Fitting a minibinder to a PTS EIIA domain

The surface covered by this binder was a patch where a short loop of alanine and glycine led into a helix bearing phenylalanine, glutamine and leucine, with an arginine just beyond. It belonged to a PTS EIIA type-4 domain-containing protein from Faecalibaculum rodentium.

Target: MIRVVLTGHGTWASGAKAGLDMVAGERDCLQAVDFDGDTNSLTLRLKEVLDGTDPVFVFCDLAGGTPFQVAALTCRGRDNAWILAGASQPMLLEILPMLESGQDPADLMQTAMRAGHDGIRLLSLTGQK

Starting binder, 63 residues: PSLSDFEPAGTDPERLEGFRQFLRSQFAQATPGEKDELKRRLQIRYVENEPLMMVVLDVIEEQ

Co-folded model of the target and the binder:
Amino acid sequence: MIRVVLTGHGTWASGAKAGLDMVAGERDCLQAVDFDGDTNSLTLRLKEVLDGTDPVFVFCDLAGGTPFQVAALTCRGRDNAWILAGASQPMLLEILPMLESGQDPADLMQTAMRAGHDGIRLLSLTGQK
Amino acid sequence: PSLSDFEPAGTDPERLEGFRQFLRSQFAQATPGEKDELKRRLQIRYVENEPLMMVVLDVIEEQ
């Protein structure tokens, strides 16, 4: 079963999980790991959460941030881990229902990236009379 | 020296080793604060280039 791990600065990950649970219901495969500034604690928790042989999707708030770096180091050498930075709710809402579809995990992550781009929308209010 | 001067055109072991040694030299010259920024910039630059990103992570782990 594909596992999905959210990790990011402050309460980004736990907040994202809370929103996903509200909109789409709780899923056992979805875990959040917050980074509060203690890198050693983050490292131990990510190693624990990412332990195992199941395929894993890691969604991070920021590329090059500590959560992203620790996740990448923890998953080094695996052929069944995908790490995405710049994560957004549309990405997760799109792929969470698809995790048991039998699709190639790499294709699911491409679908997540596309959903993220499609979910960036701007309403510009011009104040037209 | 420019980072692009040391990026390998391919992924053969000799070119990857040259890149690794260049990164090591950059970290060796950096202050602790500069090391943190260098780690961040290297990850952003190479995240989509798996062979180079693995070298970046190797060097970061050495620090």
């Amino acid at each position: 079963m594909i596992r999905v791990v959210l990790t990011g600065h402050g309460t980004w990950a736990s907040g994202a999980k809370a929103g996903l649970d509200m909109v789409a219901g709780e899923r056992d495969c979805l875990q959040a790991v917050d980074f509060d500034g203690d890198t050693n604690s983050l490292t131990l928790r990510l190693k624990e959460v990412l332990d195992g042989t199941d395929p894993v999707f890691v969604f991070c708030d920021l590329a090059g941030g500590t959560p992203f770096q620790v996740a990448a180091l923890t998953c080094r050498g695996r052929d069944n881990a995908w790490i995405l930075a710049g994560a957004s709710q549309p990405m997760l809402l799109e792929i969470l229902p698809m995790l048991e579809s039998g699709q190639d995990p790499a294709d699911l992550m491409q679908t997540a990236m596309r959903a993220g781009h499609d979910g960036i929308r701007l309403l510009s209010l011009t104040g037209q009379k | 020296p420019s980072l692009s001067d040391f990026e390998p055109a391919g992924t053969d072991p000799e070119r990857l080793e040259g890149f690794r040694q260049f990164l090591r030299s950059q970290f060796a010259q950096a202050t602790p604060g500069e090391k943190d920024e260098l780690k961040r910039r290297l990850q952003i630059r190479y995240v989509e280039n798996e062979p180079l990103m693995m070298v970046v992570l190797d060097v970061i782990e050495e620090q």

The binder's third helix faced target residues A63, G64, F68 and Q69, while its fourth lay against F68, Q69, A72, L73 and R76. Structures were computed, and every verdict on binding came from a predicted interface score, with nothing measured. In each round, a script mutated the reference, the best design so far.

Round 1, I44T/M53L/I60S, was inferior to the starting reference by the score. The original side chains had rested on the target's A63, F68 and Q69, respectively, and the variant could not be placed reliably. Trading two isoleucines for smaller, polar residues may have removed useful nonpolar surface.

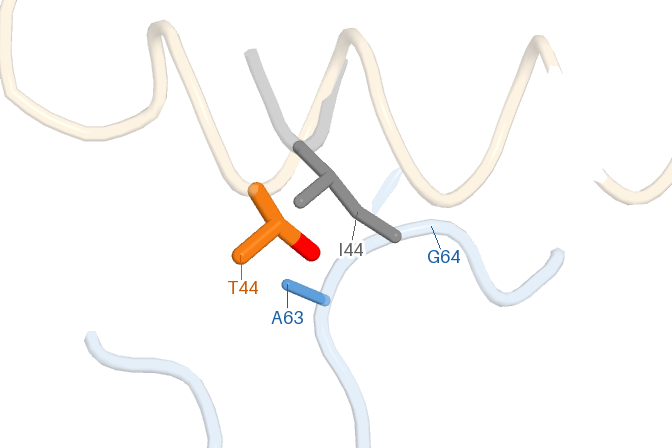
I44T near target A63 and G64, with the old side chain gray, the new one orange and target residues blue. Throughout, dashed lines are the polar contacts of just the one model drawn; the description keeps to bonds found in a majority of the models.

In round 2, R40S/E61Y also scored as inferior. Binder R40 had lain against target G64, while E61 had touched L73 and formed a salt bridge with R76. Tyrosine could not supply that charge, but with the variant's position uncertain, neither mutation could be singled out.

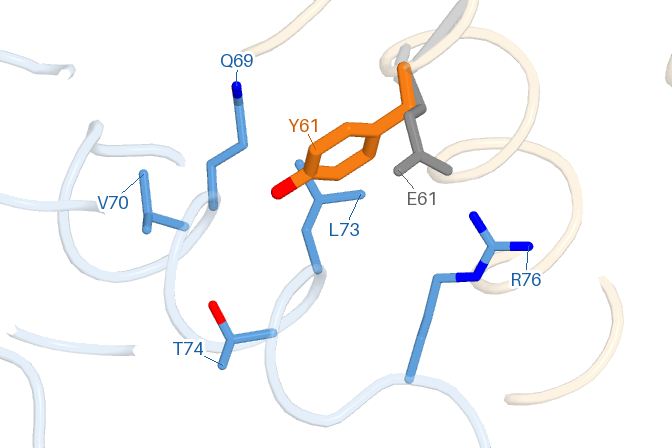
E61Y laid onto the earlier pose, near target Q69, L73 and R76.

Q43N/D58S followed in round 3 and proved inferior by the score. Binder Q43 had contacted target G64 and F68 and hydrogen-bonded to Q69, and D58 had paired with R76. No dependable complex emerged, perhaps partly because serine could not preserve that salt bridge.

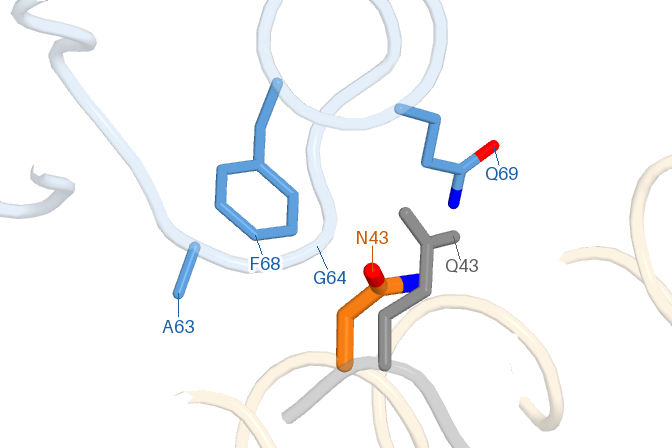
Q43N beside target G64, F68 and Q69.

Round 4 tried V47F/E61R and came out about level with the reference. Where valine had touched only target F68, phenylalanine also reached A63 and A85. However, R61 put a positive charge near target R76 in place of a salt bridge. Elsewhere, binder M54 and L57 gained contacts while R40, Q43 and I44 lost some. Gains and losses may have canceled, and the starting design stayed the reference.

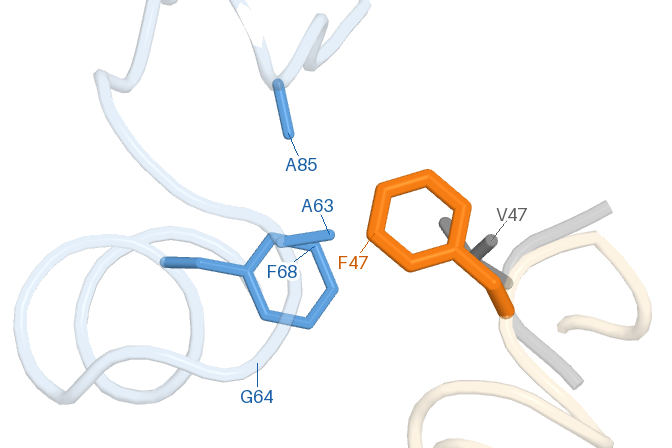
V47F among target A63, G64, F68 and A85.

The score rated round 5, V47A/M54I/L57F/D58P, inferior. Binder V47 had met target F68, M54 had grazed R76, L57 had spanned A72, L73 and R76, and D58 had paired with R76. The new arrangement was unresolved, but proline both removed a charge and risked distorting the fourth helix.

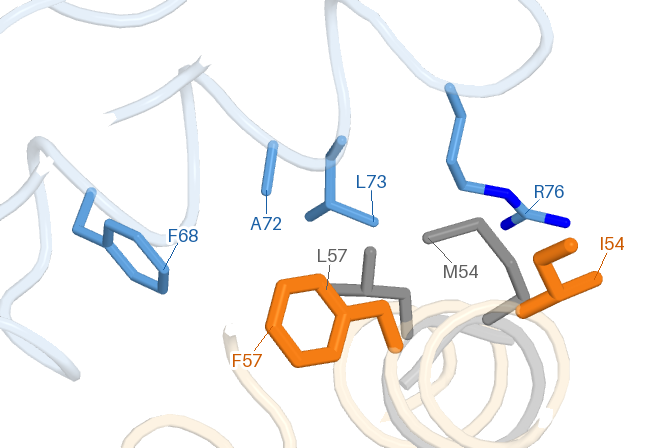
L57F and M54I laid onto the earlier pose, near target F68, A72, L73 and R76.

With K39E/R40H/Q43N/I44K, round 6 was likewise inferior. Binder K39 had only brushed target Q69, but the other three had covered A63, G64, F68 and Q69. The prediction settled on no clear placement, and a charged lysine against the methyl group of A63 was one plausible difficulty.

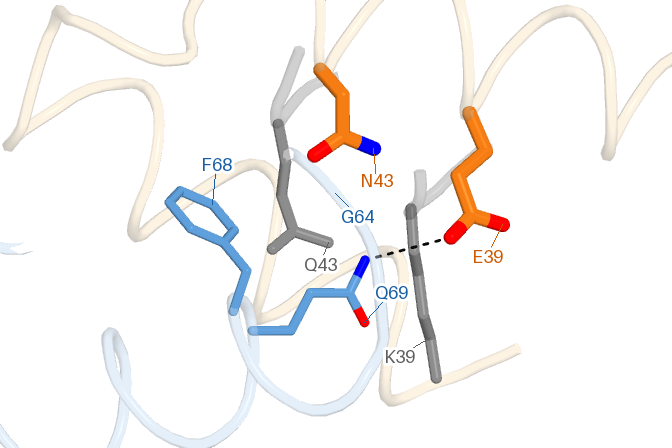
Q43N and K39E near target G64, F68 and Q69.

Round 7 brought I44A/M54D, which was superior by the score and became the reference. Alanine kept the contact with target A63 despite its smaller size. Where methionine had scarcely reached target R76, D54 formed a salt bridge and a backbone hydrogen bond with it. Either better engagement of the arginine or less bulk beside the loop could have helped.

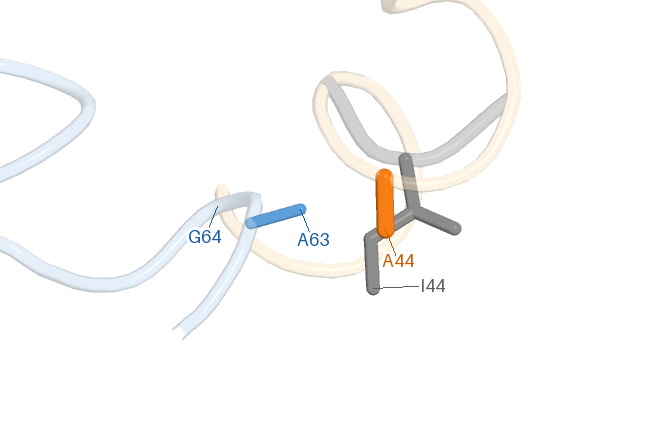
I44A next to target A63 and G64.

R40L/E48L/E61N, in round 8, was far inferior to this new reference. Binder R40 had touched target G64, E48 had skimmed M113, and E61 had met L73 and R76. Removing three charges left no trustworthy model of the complex, so the individual effects were unclear.

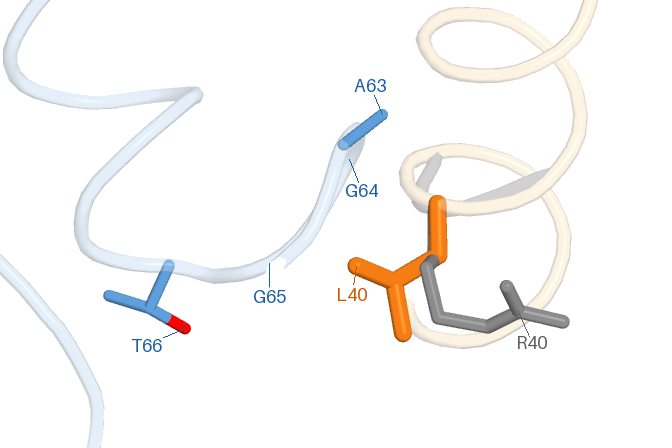
R40L laid onto the earlier pose, beside target A63, G64, G65 and T66.

Round 9, Q43V/L57V, scored as far inferior too. Binder Q43 had lain across target G64, F68 and Q69, and L57 across A72, L73 and R76, but the valines could not be located with confidence. Valine branches close to the backbone and is less suited to helices, which may have mattered at both sites.

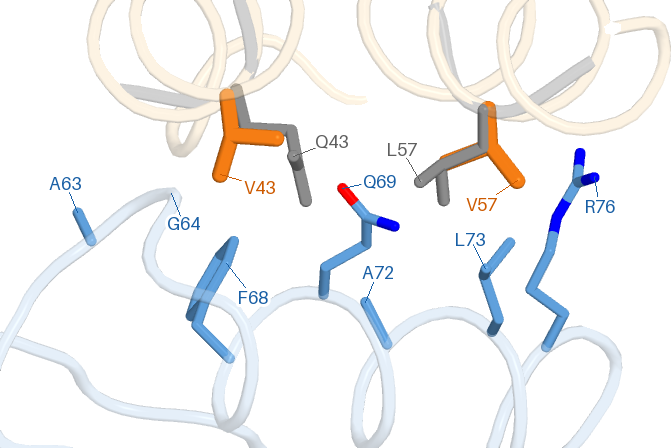
Q43V and L57V laid onto the earlier pose, near target G64, F68, Q69, A72, L73 and R76.

For K39L/E48F in round 10, the verdict was again far inferior. The original residues had made only glancing contact with target Q69 and M113, yet the variant had no convincing placement. The contacts did not explain so large a drop.

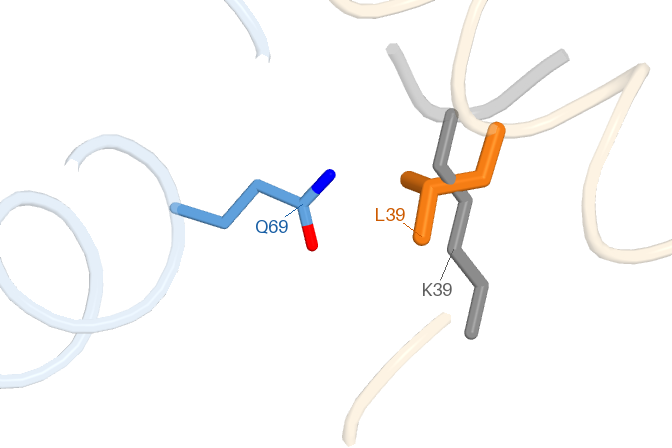
K39L near target Q69.

Round 11 introduced V47M/M53F, superior by the score, and both mutations were carried forward. Binder M47 kept valine's contact with target F68, while F53 retained methionine's contact with F68 and added A72. The larger nonpolar side chains probably covered this hydrophobic patch more fully, though their contributions were not separated.

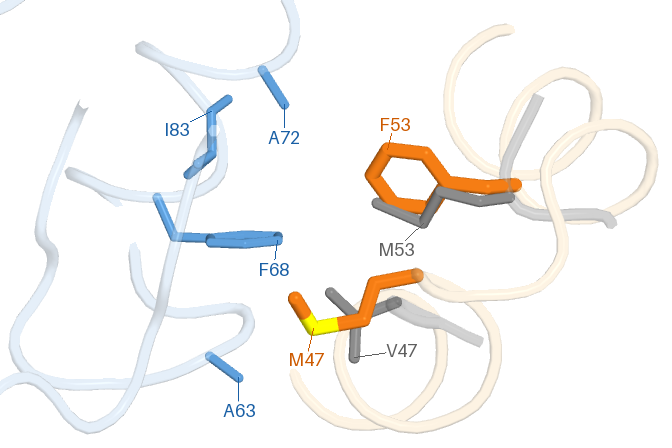
V47M and M53F with target A63, F68, A72 and I83.

M47I/I60F made round 12 far inferior to the updated reference. Binder M47 had leaned on target F68 and I60 on Q69, and no reliable fit was found for their replacements. Both sites stayed hydrophobic, suggesting that shape mattered as well.

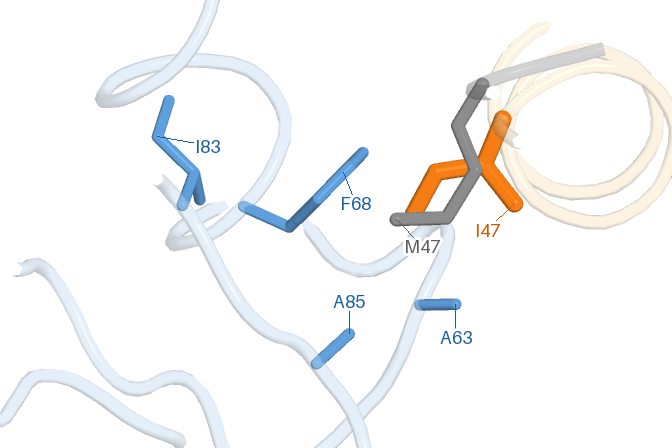
M47I near target A63, F68, I83 and A85.

In round 13, the score put F53V/L57W/E61W down as far inferior. Binder F53 had covered target F68 and A72, while L57 and E61 had both met L73 and R76. The variant's position was uncertain, but valine may have left a gap while two tryptophans crowded the target helix.

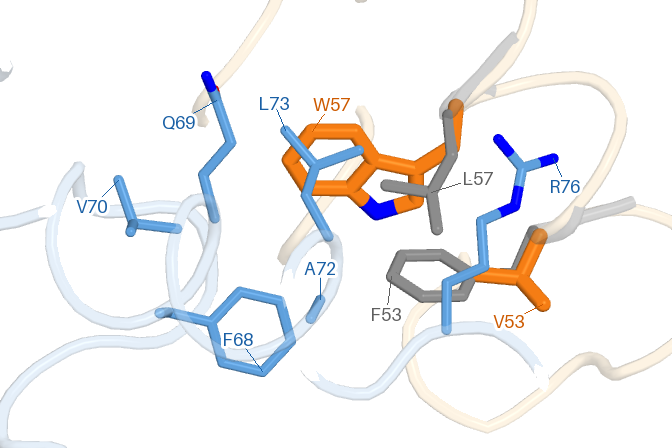
L57W and F53V laid onto the earlier pose, near target F68, A72, L73 and R76.

Round 14, F22H/R40S/Q43M, was superior and took over as the reference. Binder position 22 had no lasting target contact before or after. S40 hydrogen-bonded to the backbone of target G64, where arginine had simply rested. M43 stayed against F68 and Q69 but gave up glutamine's hydrogen bonds to Q69 and the G64 backbone, the latter seen in the outgoing reference. Binder F53 also lost touch with F68, and I60 with Q69. Serine may have suited the exposed backbone of the glycine loop, and its presence here suggested that R40S alone did not account for round 2.

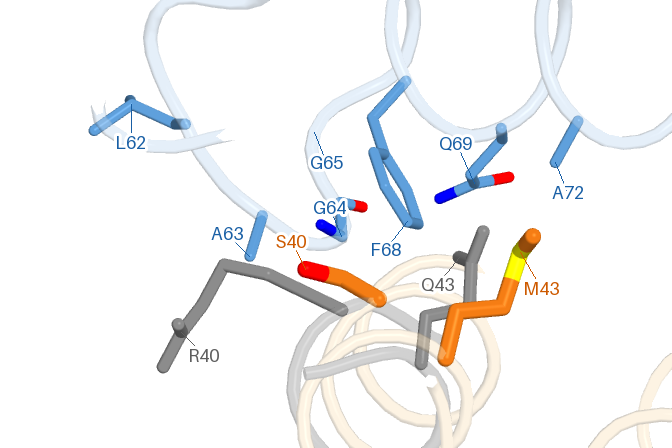
Q43M and R40S near target A63, G64, G65, F68 and Q69.

K39T/S40E/M47F/L57Y came in round 15 and was far inferior by the score. In the reference, K39 had brushed target Q69, S40 had bonded to G64, M47 had met F68 and L57 had touched R76. No credible complex was predicted. F47 had been accommodated in round 4, so losing the serine or enlarging position 57 seemed likelier causes, although the background had changed.

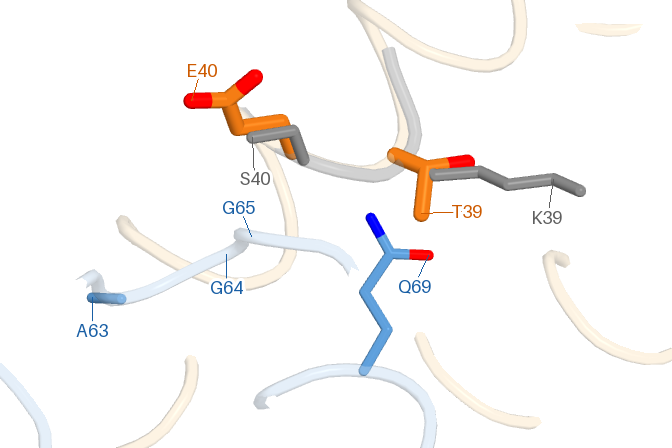
S40E and K39T laid onto the earlier pose, near target A63, G64, G65 and Q69.

Round 16 combined P8D/F27Y/M43A/D54L and scored as superior, giving a new reference. Binder positions 8 and 27 made no consistent target contact in either form. A43 touched target G64 and F68, where methionine had touched F68 and Q69. L54 kept the backbone hydrogen bond to R76 and lay against it in place of aspartate's salt bridge. Binder F53 regained F68, L57 regained A72 and I60 regained Q69, while E61 lost its salt bridge to R76. The small alanine may have let the helices settle closer, and a charge at 54 was evidently dispensable.

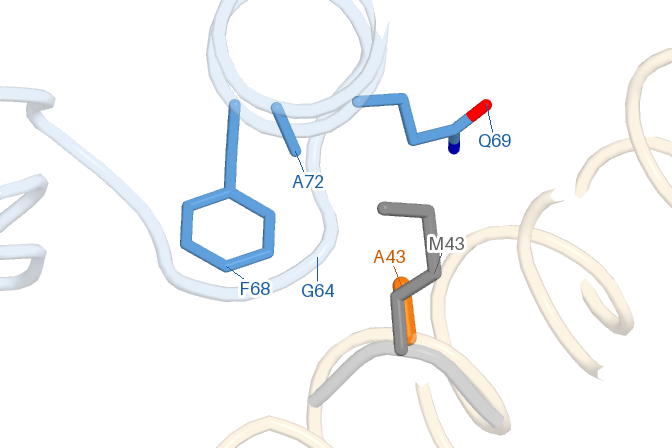
M43A beside target G64, F68, Q69 and A72.

Round 17, K39S/S40Y/F53D/D58L, was far inferior by the score. Binder K39 had skimmed target G64 and Q69, S40 had bonded to G64, F53 had covered F68 and A72, and D58 had paired with R76. The variant could not be placed with confidence, plausibly because it put a charge on the hydrophobic patch, added bulk at the loop and removed a salt bridge.

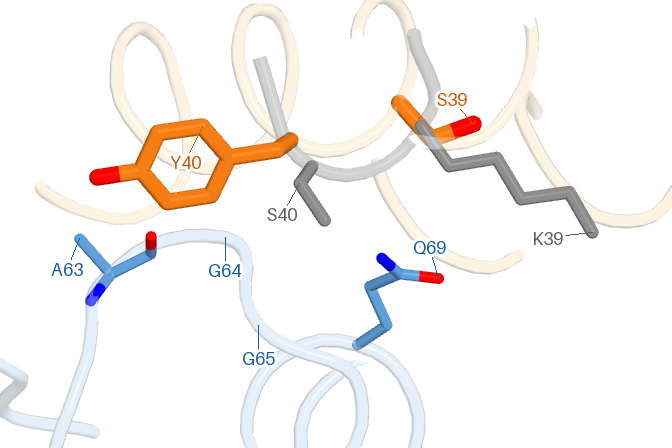
S40Y and K39S laid onto the earlier pose, near target A63, G64, G65 and Q69.

The best design overall came from round 16. It was far superior to the start by the score, had a confidently predicted interface, and carried P8D/F22H/F27Y/R40S/Q43A/I44A/V47M/M53F/M54L.

Final binder: PSLSDFEDAGTDPERLEGFRQHLRSQYAQATPGEKDELKSRLAARYMENEPLFLVVLDVIEEQ

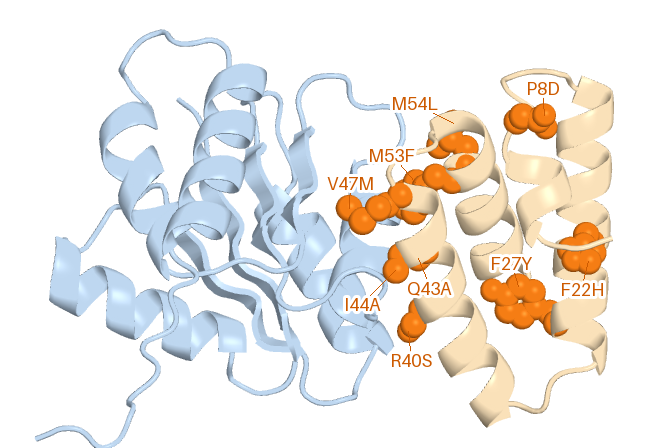
The final complex, with the target pale blue, the binder pale orange and side chains that differ from the start shown as orange spheres.

Because mutations always came in groups, the preferences at single positions remained inferences. Against the target's A63 and G64 loop, the predictions favored small binder residues: serine at 40 for a backbone hydrogen bond, and alanine at 43 and 44. Over target F68 and A72, they favored substantial nonpolar side chains, methionine at 47 and phenylalanine at 53. Along the target helix to R76, they favored leucine at 54 and 57, isoleucine at 60 against Q69, aspartate at 58 for the salt bridge, and glutamate at 61 beside L73.

The predictions argued against aromatic residues at 57, 60 or 61, a small or charged residue at 53, and asparagine or valine at 43. Every variant that replaced L57, D58 or I60 was inferior, as was every one that changed the peripheral K39 or E48. Overall, they favored a binder that kept small side chains beside the glycine loop, covered F68 with nonpolar ones and offered R76 an acidic partner.